Side-chain recognition between an antibody Fv and Streptomyces MbtH

The MbtH protein of Streptomyces presents a site where tryptophans, prolines and aliphatic side chains lie among carboxylates and hydroxyl groups. A binder must cover the nonpolar surface while giving the polar groups either a partner or access to water.

Target sequence: MDENTRYQVLRNDEEQYSLWPADIEVPAGWQPVGKEGTEAECSAYVDEVWTDMRPKSLRERMENAGA

Starting Fv: VH: QVQLVQSGAEVKKPGASVKVSCKAFGYSFTNSMMHWVRQAPGQGLEWVGWILVPFGFPRYAQKFQGRVTMTRDTSISTAYMELSRLRSDDTAVYYCARKYFGGGGKGDSWGQGTMVTVSS VL: DIQMTQSPSSVSASVGDRVTIACQASQYISNNVNWYQQRPGKAPQLLIYAASNLYSGVPSRFSGSGSGTDFTLTINSLQPEDFATYYCQQRYSLPYTFGGGTKLEIK

This is the structural model for those sequences.
Amino acid sequence: MDENTRYQVLRNDEEQYSLWPADIEVPAGWQPVGKEGTEAECSAYVDEVWTDMRPKSLRERMENAGA
Amino acid sequence: QVQLVQSGAEVKKPGASVKVSCKAFGYSFTNSMMHWVRQAPGQGLEWVGWILVPFGFPRYAQKFQGRVTMTRDTSISTAYMELSRLRSDDTAVYYCARKYFGGGGKGDSWGQGTMVTVSS
Amino acid sequence: DIQMTQSPSSVSASVGDRVTIACQASQYISNNVNWYQQRPGKAPQLLIYAASNLYSGVPSRFSGSGSGTDFTLTINSLQPEDFATYYCQQRYSLPYTFGGGTKLEIK
Repeated sequence: MDENTRYQVLRNDEEQYSLWPADIEVPAGWQPVGKEGTEAECSAYVDEVWTDMRPKSLRERMENAGA
Repeated sequence: QVQLVQSGAEVKKPGASVKVSCKAFGYSFTNSMMHWVRQAPGQGLEWVGWILVPFGFPRYAQKFQGRVTMTRDTSISTAYMELSRLRSDDTAVYYCARKYFGGGGKGDSWGQGTMVTVSS
Repeated sequence: DIQMTQSPSSVSASVGDRVTIACQASQYISNNVNWYQQRPGKAPQLLIYAASNLYSGVPSRFSGSGSGTDFTLTINSLQPEDFATYYCQQRYSLPYTFGGGTKLEIK
């Protein structure tokens, strides 16, 4: 069995992030960001870099509407 | 709002199978993994397995290997857990729990639970 | 499988008290521990992830600490809504095992 579960951090075109098992194929629409580690390590990275959880398209719509 | 709505309670006899559904609302279903956790009456929590929603690839706790099947239907944003050859000690509330792809500080959601009772 | 030994199994306390709940892993797991609160009849809710990080929306009276094998959840100045059962969970390797739980009761 696995001694520890390795994750990698992914990012999509909406600037959303994901923790993904490192040994499994990256799904369509997502790209690795180059961070890999334990779940806690990847979570810490995402906490640091993902400060606005709204999808990019929604953020841009709200900014354009003056909202 | 993210919401996970599970199918209703089930009463089964030993040897039967049960399939619990978990319908997701308020997020992109394919951006997540779905965990299944159970809790026998008056007892603690037990991790059953998870499924990677985009590919439908599951991993199970060894004690359930061979009896549990986790699947999903992305067209209706629904995850499933099927447990076969039921025994009385499978009586429990079964929870689906979504782990959004992001960091652990956000996106943790649980279904309301589905009571499965196995009695003769 | 990694065993998570949680103590005490129950604790009786008063509003305003400080409570500490311990969890010990049977092997090294770094900081890969979550803490959950479960109120009667409800699904669990995440409180702390990665041993010490407060989940979004959780009151600051909750805190977590530890690394390696020994972890604690601390609740400062208990409130009436904090009377529930608490679980640790390791997320270092499959299966993601839980501790046996700690029931926090009003004194």

Numbering runs sequentially along each chain, and binder residues are marked VH or VL. All structures and binding effects here come from computation, not measurement, and may be mistaken. Each candidate is made from and compared with the template, the best design so far.

The first candidate combines VH L52D with VL Y96I and is predicted to weaken binding greatly. In the template, the CDR-H2 leucine rests against target W20, P21 and I24, and the CDR-L3 tyrosine hydrogen-bonds to target Y7. The candidate cannot be docked reliably. Placing a charge against nonpolar surface and removing a hydroxyl are both plausible costs.

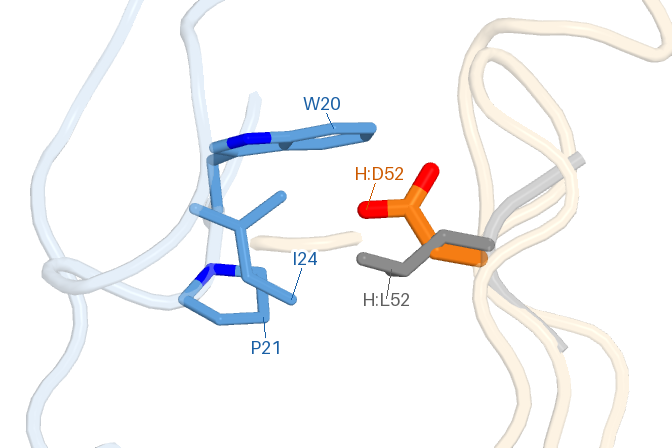
VH L52D is overlaid on the template pose, with the old side chain gray, the new one orange and target W20, P21 and I24 blue. Throughout, dashed lines are the polar contacts of just the one model drawn; some don't hold up in repeat predictions, and the text doesn't count them.

VH M33L, in CDR-H1, is predicted to strengthen binding. Methionine lies against target P21, whereas leucine only grazes target E39. The pose shifts: VH W50 moves from target P21 to Y7, VH L52 leaves target P21 and I24, and VH N31 reaches target W50 and M53. The benefit may come from this reseating around a shorter, branched side chain. The candidate becomes the template.

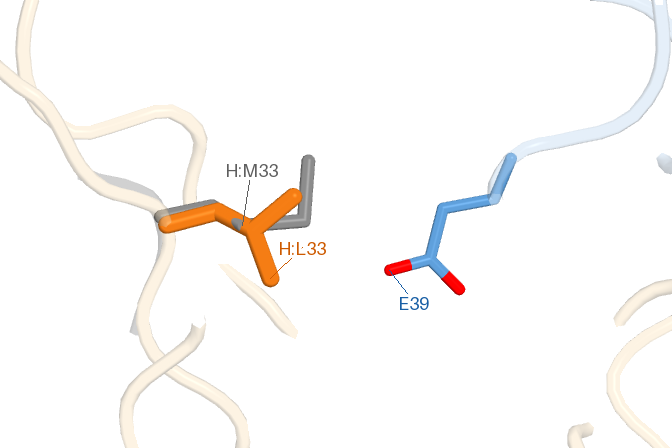
VH M33L appears beside target E39, with the old binder overlaid on the new pose.

With VH P54L, in CDR-H2, predicted binding strengthens. Proline merely brushes target S18, while leucine reaches target W30, whose indole probably suits the longer hydrocarbon chain. VH F101 also gains contact with target S18, and VL Y92 with target M1. The substitution is carried forward.

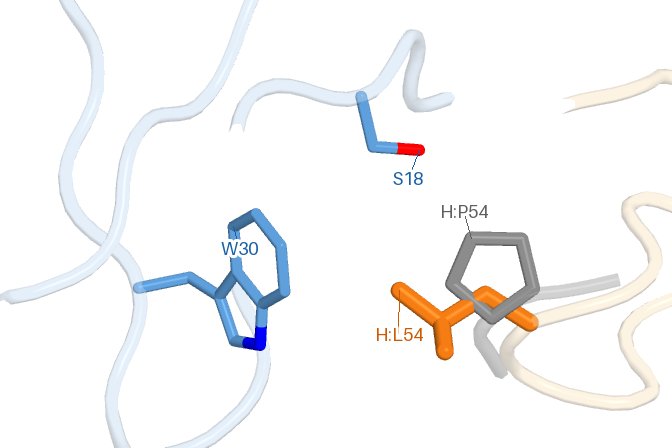
VH P54L is shown with target S18 and W30.

VH F101Y, in CDR-H3, is predicted to weaken binding. Tyrosine keeps the phenylalanine's contacts with target S18, L19 and V46, hydrogen-bonds to that serine and reaches target W50. These apparent gains do not explain the result, and the template stands.

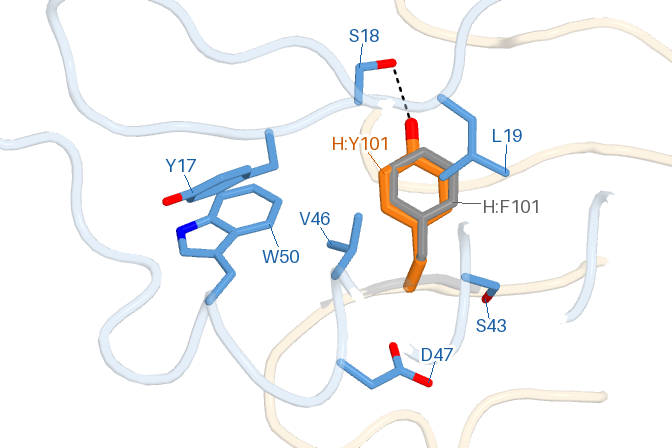
VH F101Y is shown among target S18, L19, V46 and W50.

The CDR-H2 substitution VH R59H weakens predicted binding. Arginine forms a salt bridge with target D23, but histidine finds no lasting partner. Shorter and mostly uncharged, it is presumably a poor match for that carboxylate.

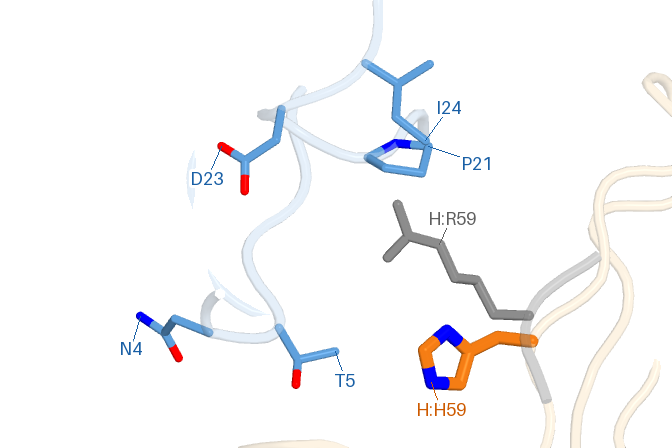
VH R59H appears with target P21, D23 and I24.

Introducing VH G104P into CDR-H3 is predicted to weaken binding sharply. Both residues only skim target D47. Elsewhere, VH K99 gains a salt bridge to that aspartate, while VH W50 loses its hydrogen bond to target Y7. Proline restricts the backbone and lacks an amide hydrogen, so it may disfavor a loop shape that glycine allows.

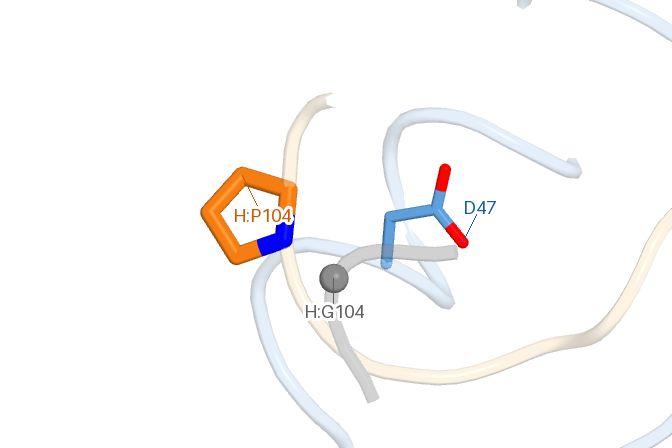
VH G104P is drawn beside target D47.

Together, VH N31W and VH F101L leave predicted binding about the same. In CDR-H1, asparagine touches target W50, whereas tryptophan hydrogen-bonds to target S18 and covers target W20, P27 and W30. Leucine exchanges the phenylalanine's packing for backbone hydrogen bonds to target S18 and L19 and contact with target W20. The pose shifts, parting VH L33 from target E39 and VH L54 from target W30, so gains and losses may cancel. Neither substitution is kept.

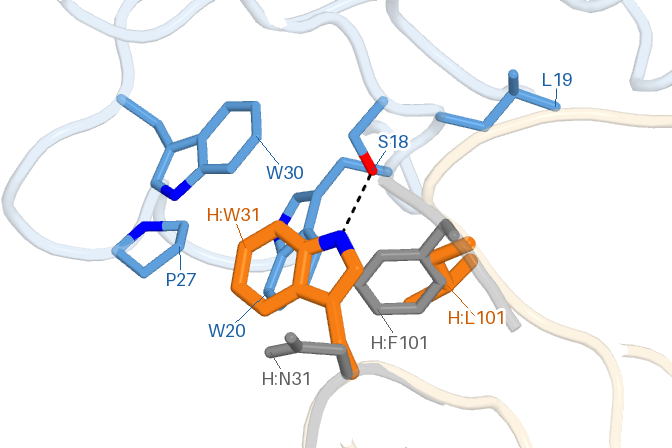
VH N31W and VH F101L appear with target S18, L19, W20, P27 and W30, the old binder overlaid on the new pose.

Pairing VH L52I with VH F101L makes little difference to predicted binding. Isoleucine replaces packing against target W20 with glancing contacts from target S18 to P21. VH L101 keeps target L19 but trades target S18 and V46 for S43. The salt bridge to target D23 and the hydrogen bonds to target Y7 disappear, perhaps offset by a bridge from VH K99 to target D47. The template is retained.

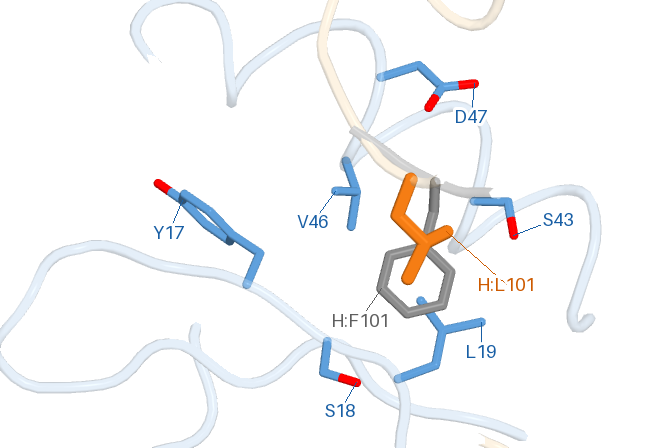
VH F101L is shown with target S18, L19, S43 and V46.

VH N31E is predicted to weaken binding. Glutamate preserves the asparagine's contact with target W50 and adds target M53, so its packing offers no explanation. A carboxylate beside these nonpolar side chains may give up water without finding a countercharge.

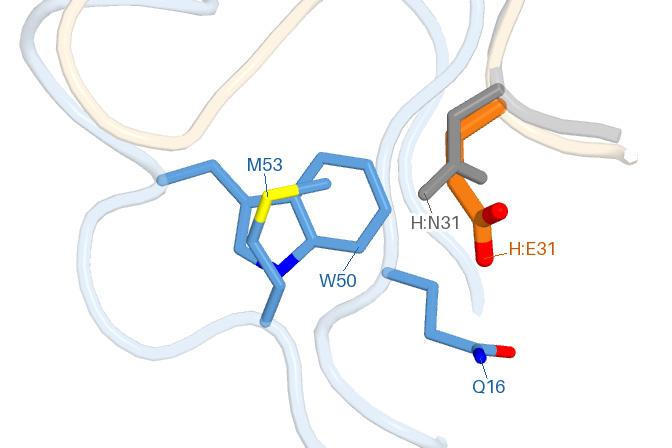
VH N31E is drawn with target Q16, W50 and M53.

Predicted binding is essentially unchanged by VH W50Y, in CDR-H2. Either side chain lies against target Y7 and hydrogen-bonds to it, suggesting that both polar aromatics can fill this role. The template keeps tryptophan.

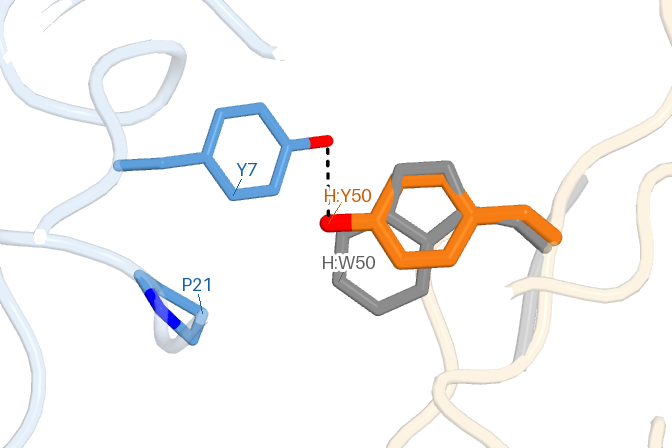
VH W50Y appears beside target Y7 and P21.

A candidate carrying VH L33Y and VH L54W is predicted to weaken binding greatly. The rings retain the leucines' contacts with target E39 and W30, and add target L19 and Q16, respectively. One or both may be too bulky to fit comfortably, but the contacts reveal no clear cause.

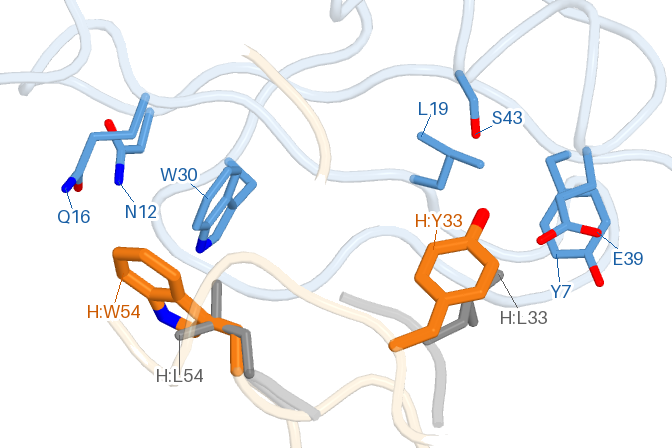
VH L33Y and VH L54W are shown with target Q16, L19, W30 and E39.

When VH R59H accompanies VH G103Y, predicted binding weakens severely. Histidine again gives up the bridge to target D23. In CDR-H3, tyrosine preserves the glycine's backbone hydrogen bond with target W50 and adds contact with target T51. However, VH F101 loses target S18 and V46, and VL Y96 loses its bond to target Y7. The decline exceeds that for VH R59H alone, suggesting that the added ring disturbs the loop's seating.

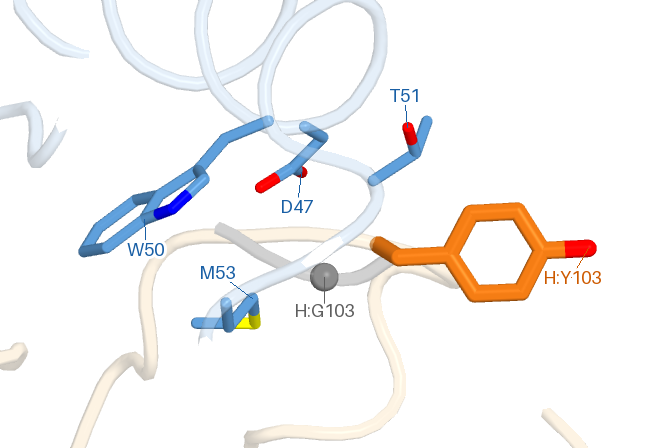
VH G103Y is drawn with target D47, W50, T51 and M53.

VH L52F with VH G103R is predicted to weaken binding by a wide margin. Phenylalanine extends the leucine's contact with target W20 to target Y7, L19 and P21. Arginine touches target T51 and M53 and bonds to the threonine's backbone, but the glycine's backbone bond to target W50 is lost, as is the bond from VH W50 to target Y7. Either larger side chain could be displacing its neighbors.

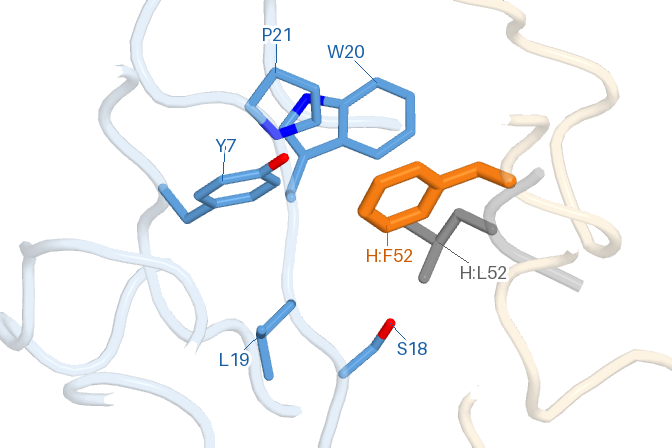
VH L52F appears among target Y7, L19, W20 and P21.

Combining VH F101H with VL R91H greatly weakens predicted binding. In the template, the phenylalanine sits against target S18, L19 and V46, and the CDR-L3 arginine forms a salt bridge with target E39. No dependable model of the new complex emerges. Histidine could be too polar for the first site, too short and weakly charged for the second, or both.

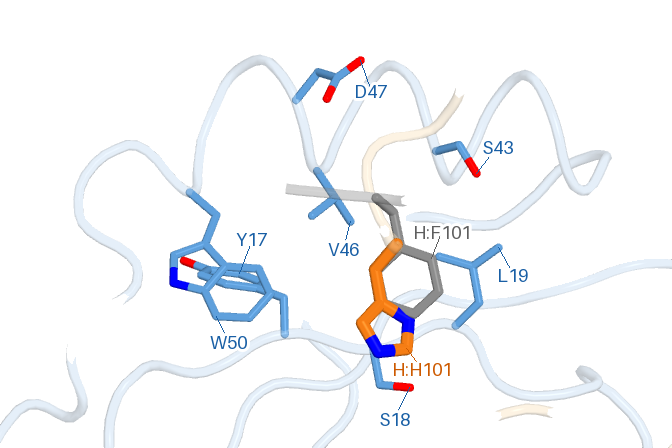
VH F101H is shown with target S18, L19 and V46.

VH Y100A together with VH F101Y is predicted to strengthen binding. In CDR-H3, VH Y100 leans on target M53, whereas alanine just brushes target D47. VH Y101 keeps the phenylalanine's contacts, adds target S43 and hydrogen-bonds to target S18. VL Q27 gains a hydrogen bond to the backbone of target D2, while VL Y92 meets target N4 and pairs its backbone with that of target T5. Since VH F101Y alone is unfavorable on the same template, the alanine makes the difference in this pairing, perhaps by giving the loop room to settle. Its effect alone is untested, and both substitutions are kept.

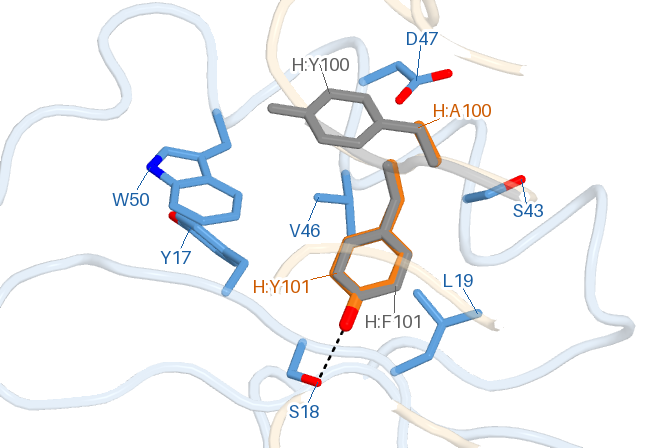
VH Y100A and VH F101Y appear with target S18, L19, S43, V46 and D47.

The best design overall carries VH M33L, P54L, Y100A and F101Y. It is predicted to bind far more strongly than the start, and its interface is modelled with confidence.

Final Fv: VH: QVQLVQSGAEVKKPGASVKVSCKAFGYSFTNSLMHWVRQAPGQGLEWVGWILVLFGFPRYAQKFQGRVTMTRDTSISTAYMELSRLRSDDTAVYYCARKAYGGGGKGDSWGQGTMVTVSS VL: DIQMTQSPSSVSASVGDRVTIACQASQYISNNVNWYQQRPGKAPQLLIYAASNLYSGVPSRFSGSGSGTDFTLTINSLQPEDFATYYCQQRYSLPYTFGGGTKLEIK

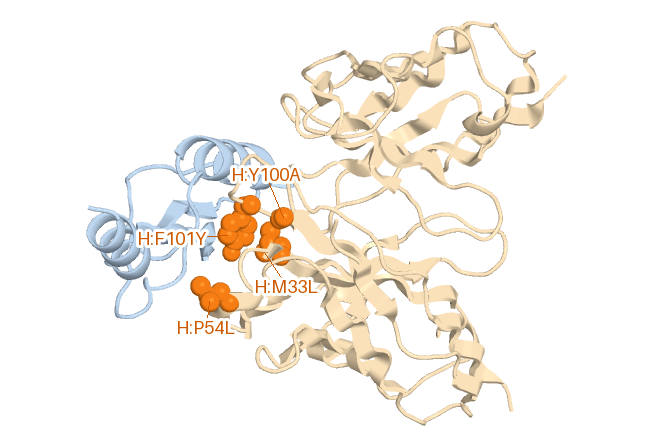
The whole final complex shows the target in pale blue, the binder in pale orange and the substituted side chains as orange spheres.

The predictions favor a nonpolar CDR-H2 face, with VH L52, L54, F55 and F57 covering target W20, P21, I24, P27 and W30. They prefer leucine at VH 33, and favor tyrosine at VH 101, against target S18, L19, S43 and V46, when alanine precedes it. Around this packing, VH R59 and VL R91 supply positive charges for target D23 and E39. Target Y7 takes hydrogen bonds from VL Y96 and a polar aromatic at VH 50, while VH G102 and G103 offer backbone bonds to target D47 and W50.

The predictions disfavor histidine at VH 59, glutamate at VH 31, proline at VH 104 and bulk at VH 103. Paired substitutions also warn, less specifically, against charge or a ring at VH 52, large aromatics at VH 33 and 54, and loss of VL R91 or Y96. Moderate size and matched polarity appear to serve this site better than added contact alone.